The starting design is a 70-residue minibinder that rests two of its three helices against a DUF1064 domain-containing protein from Bacteroidales.

Starting design: GEEEEAEEIEIMYRWFRRRLMRNGLPPPPEPPESAEEAEEYGAYGPELLETFLELQELFRKHFERRRAAQ

Target: MNVKDYRKLGKRSSKYRNKKTGKYDSKKESERAGQLKLMEQQGLISNLKEQVPFLLIPAQYDEIPVQLKTKLKLKKVCIEKSCSYYADFTYNDNCNNKELVVEDAKGVKTEAYRIKKKLMFQIYGIKIKET

Predicted structure:
């Protein structure tokens, strides 16, 4: 039967509210999204997008000879999957000639992110805005 | 998580190594141990070499963790 446990009710409510978000990254990202949406409404930026992929390393293939009935044919076989950087936000800055801004709002700079940031500049010429 | 990050580092490292080999450049055998050795790798271009050495170190770090977990 139901036991009215005052302590347990408080814990469940708090636990459910925080359960679906990465504690720090999701909160910072959510707050920044609100700021950027307001800026878009005010006409300061345009074309706001979220979670935008930038391909860094395409899928890698090798060619393997396959003997068919009458001829030898080369077949591509995937040996490595692709690797992409996912930008938290992209938009055009209407106050700076509508230049493309690629923004990372996460508070955590992982080892892979540091390399991906270098590749973003080497491949696309993009310097990520870190907020 | 941690396993996904390790996989991405390995993909980036293998891609970079294949690119160096495909272009006819020898892969660096080991990370440079001194500033003088690092200058010898200047033939690769400083940005390319720096990125590759960083990836090599990250790959070695994750490989050692996996071996220790056997």
């Amino acid at each position: 039967m139901n036991v009215k446990d005052y302590r347990k009710l408080g814990k469940r409510s708090s636990k459910y509210r925080n359960k679906k978000t990465g504690k720090y990254d999701s909160k910072k990202e959510s707050e920044r999204a609100g700021q950027l949406k307001l800026m878009e409404q005010q006409g300061l930026i345009s074309n706001l997008k979220e979670q935008v992929p930038f391909l860094l390393i395409p899928a890698q293939y090798d060619e393997i000879p396959v003997q068919l009935k009458t001829k030898l044919k080369l077949k591509k076989v995937c040996i490595e999957k692709s690797c992409s950087y996912y930008a938290d936000f992209t938009y055009n800055d209407n106050c700076n000639n509508k230049e493309l801004v690629v923004e990372d709002a996460k508070g955590v700079k992982t080892e892979a992110y540091r390399i991906k940031k270098k590749l973003m500049f080497q491949i696309y010429g993009i310097k990520i805005k870190e907020t | 998580g941690e396993e996904e990050e390790a996989e991405e580092i390995e993909i980036m490292y293998r891609w970079f190594r294949r690119r160096l080999m495909r272009n006819g450049l020898p892969p660096p055998p080991e990370p440079p141990e001194s500033a003088e050795e690092a200058e010898e790798y200047g033939a690769y271009g400083p940005e390319l070499l720096e990125t590759f050495l960083e990836l090599q170190e990250l790959f070695r770090k994750h490989f050692e963790r996996r071996r220790a977990a056997q």

The binder's first helix lies across target Ile57, Cys83 and Ala112 and forms salt bridges with Glu80, Lys81 and Lys116. Its third helix follows the target helix from Glu111 to Gln122. Each mutant is made from, and compared with, the best design so far, called the template. All structures and binding effects here come from computation, not measurement.

## Positions 5 and 15

Q: Binder Glu5 hydrogen-bonds to the backbone of target Glu111 and Ala112, and binder Trp15 rests on target Ile57. What do Glu5 to Asp and Trp15 to Tyr do?

A: Computed binding goes up, and this mutant becomes the template. Asp5 keeps the bond to target Ala112 and trades the other for one to Thr110, while Tyr15 reaches target Pro58 and Gln60 as well as Ile57. A short carboxylate may suit the start of the target helix, though either mutation could be responsible.

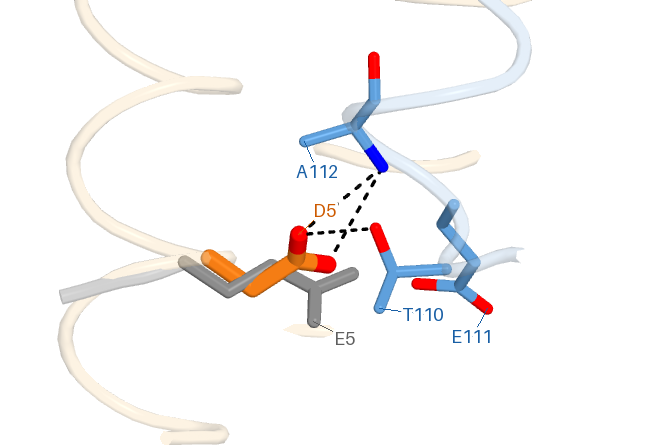
Glu5 to Asp beside target Thr110, Glu111 and Ala112, with the old side chain gray, the new one orange and target residues blue. Throughout, dashed lines are the polar contacts of just the one model drawn; the text goes by what most predictions agree on, which may be fewer bonds.

## Positions 11 and 54

Q: Binder Ile11 touches target Glu80 and Lys81; binder Glu54 pairs with target Arg114 and Lys118 and touches Ile115. How do Ile11 to Leu and Glu54 to Val fare?

A: The pair is predicted to be deleterious. Leu11 meets target Ile57 and Lys81, and Val54 retains only Ile115. Losing the salt bridges to this basic patch is a likely cost.

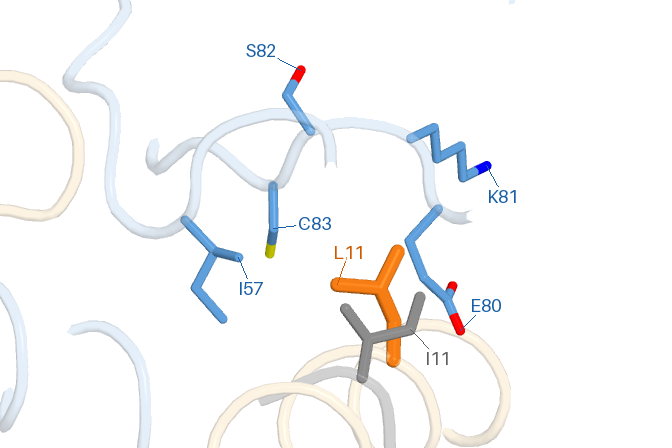
Ile11 to Leu among target Ile57, Glu80, Lys81 and Cys83.

## Position 12

Q: Binder Met12 nestles among target Cys83, Ala112 and Ile115. What follows from Met12 to Tyr?

A: Computed binding goes down sharply, and the binder can no longer be placed reliably. A rigid ring with a polar tip probably cannot fit where flexible methionine does.

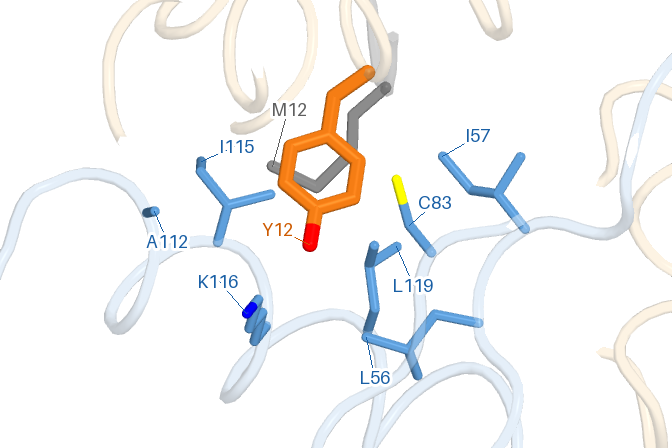
Met12 to Tyr amid target Ile57, Cys83, Ala112, Ile115 and Leu119.

## Positions 54 and 55

Q: Binder Glu54 bridges to target Arg114 and Lys118, and both it and binder Leu55 touch target Ile115. What about Glu54 to Lys with Leu55 to Ile?

A: Computed binding goes down. Lys54 lies against target Lys118 without a salt bridge, and Ile55 moves to Lys118 and Leu119. As with valine, removing the acid at 54 may be the cost, although neither mutant isolates it.

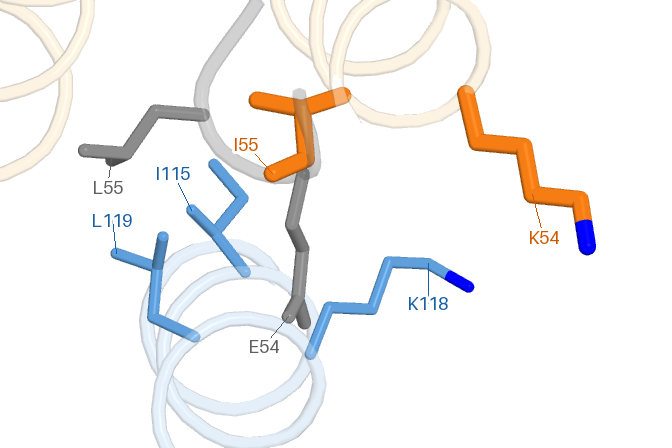
Glu54 to Lys and Leu55 to Ile near target Ile115, Lys118 and Leu119, with the old binder overlaid on the new pose.

## Positions 11 and 15

Q: Binder Ile11 contacts target Glu80 and Lys81, and binder Tyr15 covers target Ile57, Pro58 and Gln60. What happens with Ile11 to Leu and Tyr15 to Phe?

A: The pair is predicted to be neutral, so the template stays. Leu11 touches target Ile57, Lys81 and Cys83, and Phe15 keeps Ile57 and Gln60. A branched hydrophobe and an aromatic ring seem sufficient here.

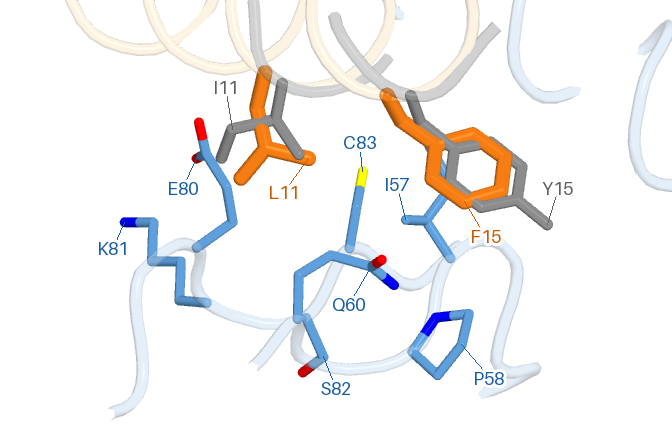
Ile11 to Leu and Tyr15 to Phe by target Ile57, Pro58, Gln60, Lys81 and Cys83.

## Position 58

Q: Binder Leu58 leans on target Glu111 and Ile115. How does Leu58 to Asn compare?

A: It is predicted to be strongly deleterious, with no dependable bound arrangement. Asparagine is similar in size but polar, which suggests that nonpolar contact with target Ile115 matters.

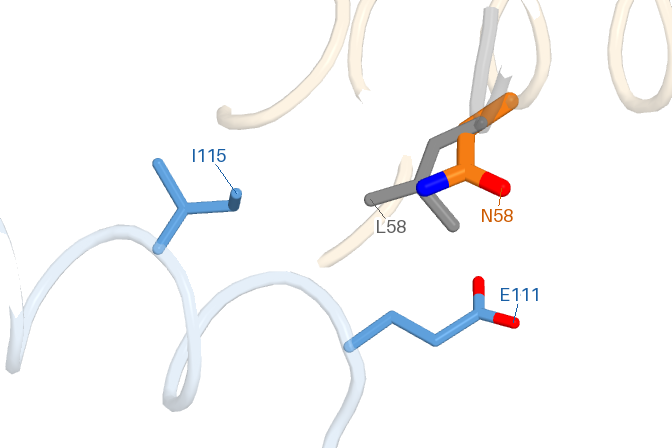
Leu58 to Asn, overlaid on the template's pose, by target Glu111 and Ile115.

## Positions 29 and 48

Q: Neither binder Pro29, in a loop, nor Leu48, in the third helix, has a lasting target contact. What do Pro29 to Glu and Leu48 to Gln bring?

A: Computed binding goes up, and both mutations join the template. Glu29 stays clear of the target, and Gln48 only grazes target Gln122. The contacts do not explain the gain.

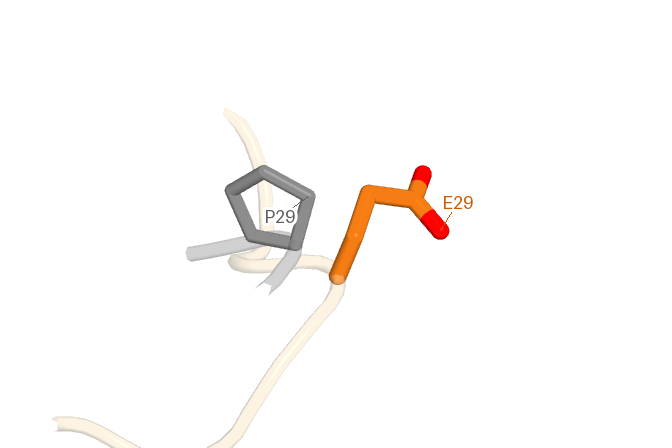
Pro29 to Glu, with no target residue near enough to draw.

## Positions 18 and 58

Q: Binder Arg18 forms a salt bridge with target Glu80, and binder Leu58 sits against target Glu111 and Ile115. What comes of Arg18 to Leu with Leu58 to Arg?

A: Computed binding goes down steeply, leaving the binder's placement uncertain. The asparagine mutant suggests that losing Leu58 could be enough, but removing the salt bridge may contribute.

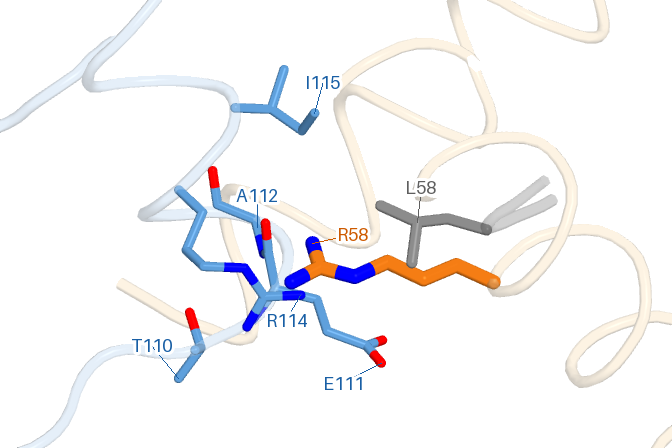
Leu58 to Arg, overlaid on the template's pose, near target Glu111, Arg114 and Ile115.

## Positions 11 and 15 again

Q: Binder Ile11 lies along target Glu80 and Lys81, and binder Tyr15 along target Ile57, Pro58 and Gln60. How do Ile11 to Asn and Tyr15 to Leu perform?

A: They are predicted to be highly deleterious, and no trustworthy complex emerges. Polarity at 11, loss of the ring at 15, or both may undermine the packing.

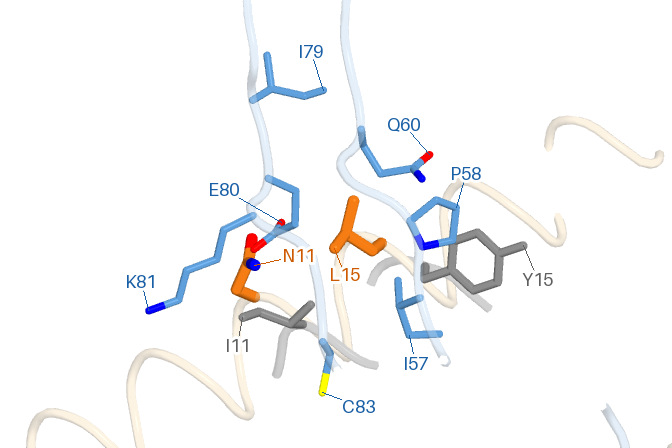
Ile11 to Asn and Tyr15 to Leu, overlaid on the template's pose, near target Ile57, Pro58, Gln60, Glu80 and Lys81.

## Position 44

Q: Binder Tyr44, in the second helix, makes no regular target contact. What is the effect of Tyr44 to Phe?

A: The mutation is predicted to be beneficial and is carried forward. Phe44 remains off the interface, while binder Met12 gains contact with target Lys116. Removing the hydroxyl may adjust the binder's own packing.

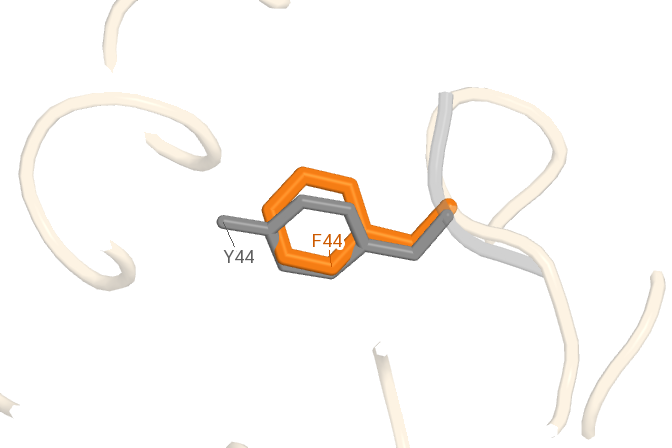
Tyr44 to Phe, with no target residue close by.

## Position 43

Q: Neighboring binder Ala43 also lacks a consistent target partner. What does Ala43 to Ser do?

A: Computed binding is essentially unchanged, and the template keeps alanine. Ser43 finds no partner either, and its small hydroxyl appears to be tolerated.

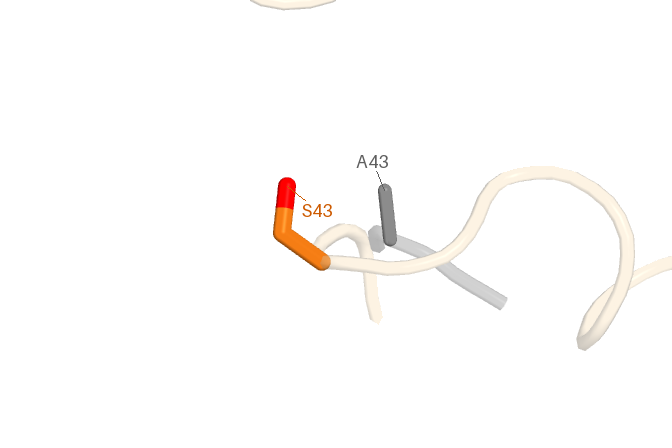
Ala43 to Ser, with no target residue in drawing range.

## Position 57

Q: Binder Glu57 sits in the third helix without a persistent target contact. How does Glu57 to Arg turn out?

A: Computed binding goes up, so Arg57 enters the template. It lies near target Arg114, where like charges would ordinarily repel, so the contacts leave this gain unexplained.

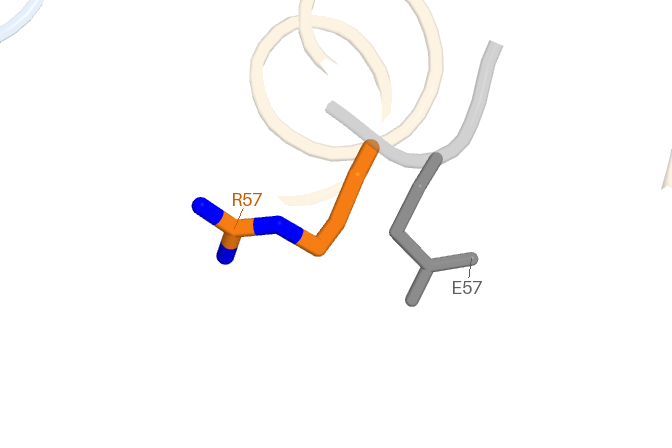
Glu57 to Arg, with no target residue drawn.

## Position 35

Q: Binder Ala35, in the second helix, has no stable contact with the target. What happens with Ala35 to Glu?

A: A large drop in computed binding follows. Glu35 stays off the target, but binder Asp5 loses its hydrogen bonds to target Thr110 and Ala112, despite new packing elsewhere. The larger, charged side chain may disturb how the binder's helices fit together.

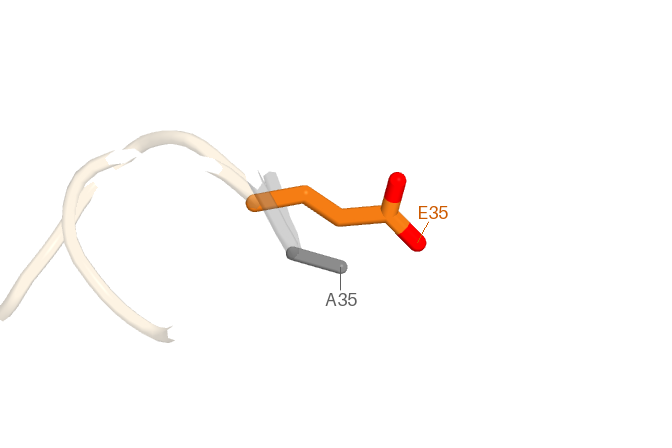
Ala35 to Glu, with no target residue nearby.

## Position 7

Q: Binder Glu7 forms a salt bridge with target Lys81. What does Glu7 to Arg change?

A: The reversal is predicted to be neutral and is not kept. Arg7 pairs with target Glu80, while binder Arg14 and Arg18 lose their bridges to it. With opposite charges side by side on the target, the gains and losses may cancel.

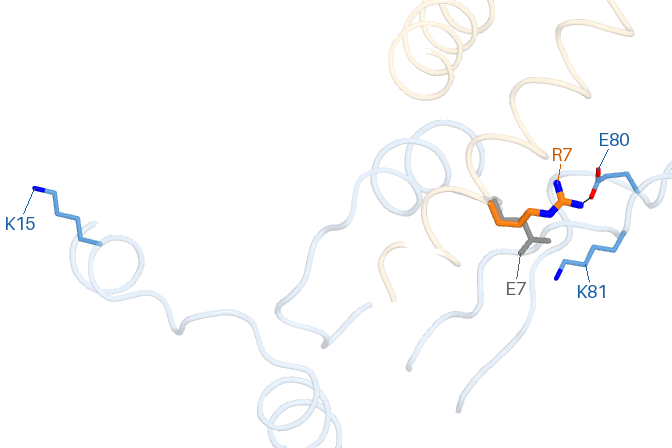
Glu7 to Arg near target Lys15, Glu80 and Lys81.

## Position 53

Q: Binder Leu53, in the third helix, does not consistently touch the target. How does Leu53 to Val fare?

A: Computed binding goes down a long way. Val53 gains no target contact, the binder shifts, and its Asp5 loses the bonds to target Thr110 and Ala112. Valine is smaller and less suited to helices, so it may support the fold less well.

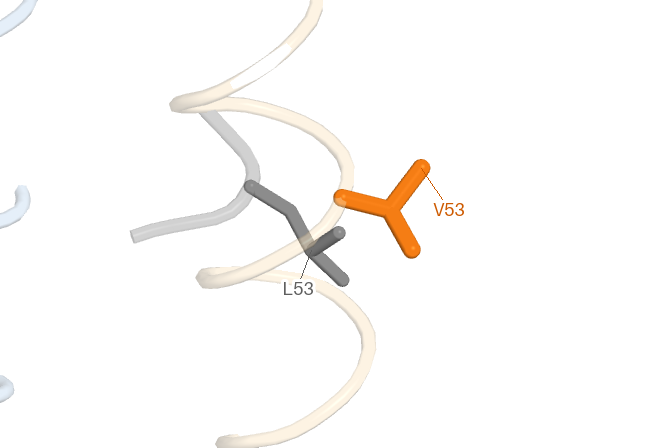
Leu53 to Val, with the old binder overlaid on the new pose and no target residue nearby.

## Position 61

Q: Binder Lys61 makes a salt bridge with target Glu111. What results from Lys61 to Arg?

A: The mutation is predicted to be severely deleterious. Arg61 loses the bridge and sits near positively charged target Arg114. The binder shifts, and its Met12 leaves target Ala112. Side-chain shape and reach apparently matter here as well as charge.

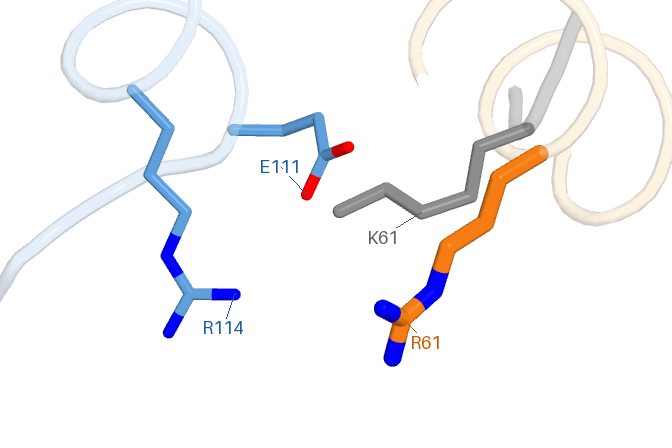
Lys61 to Arg by target Glu111 and Arg114, with the old binder overlaid on the new pose.

## Another pairing at 11 and 15

Q: Binder Ile11 now touches target Lys81, and binder Tyr15 still covers target Ile57, Pro58 and Gln60. What about Ile11 to Glu with Tyr15 to Met?

A: Computed binding goes down greatly, and the model finds no convincing placement. Glutamate could in principle pair with target Lys81, but giving up both the hydrophobe at 11 and the ring at 15 probably costs more.

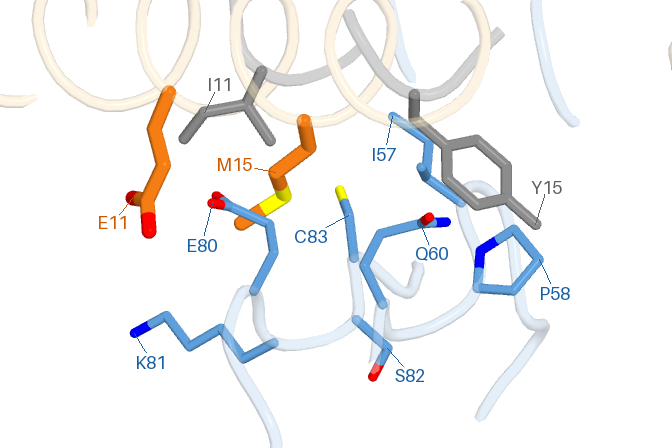
Ile11 to Glu and Tyr15 to Met near target Ile57, Pro58, Gln60, Glu80 and Lys81.

## Position 63

Q: Binder Phe63, in the third helix, has no regular partner on the target. What does Phe63 to Glu do?

A: Computed binding holds about level, and the template stands. Glu63 also stays off the target. Binder Phe16 gains contact with target Ile57 while binder Arg18 loses its bridge to target Glu80, changes that may offset each other.

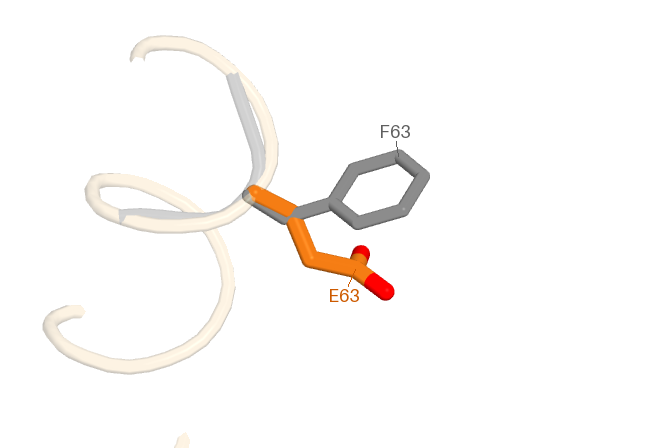
Phe63 to Glu, with the old binder overlaid on the new pose and no target residue in range.

## What the predictions favor

The best design carries Glu5 to Asp, Trp15 to Tyr, Pro29 to Glu, Tyr44 to Phe, Leu48 to Gln and Glu57 to Arg. Its computed binding is far above that of the start, and its interface is predicted with confidence.

Final design: GEEEDAEEIEIMYRYFRRRLMRNGLPPPEEPPESAEEAEEYGAFGPEQLETFLELQRLFRKHFERRRAAQ

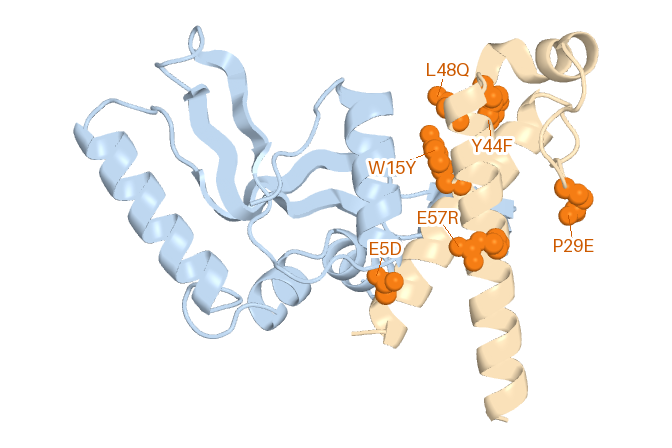
The whole final complex, with the target pale blue, the binder pale orange and side chains that differ from the start as orange spheres.

The predictions favor a nonpolar center over target Ile57, Cys83, Ala112 and Ile115. The binder supplies it with flexible Met12 and hydrophobic Leu58, supported by Leu55. Beside them, isoleucine or leucine at 11 together with an aromatic ring at 15 is favored, although neither position is mutated alone.

Around that center, the favored binder has polar side chains matched to the target: Asp5 at target Thr110 and Ala112, an acid at 54 facing target Lys118, and lysine rather than arginine at 61 for target Glu111. Binder position 7 accepts either glutamate or arginine.

The predictions argue against a bulky ring at binder position 12, a polar residue at 58, and a polar 11 combined with a nonaromatic 15. Positions away from the interface also deserve care: Phe44 is favored and the mutations at 43 and 63 are tolerated, but glutamate at 35 or valine at 53 sharply lowers computed binding.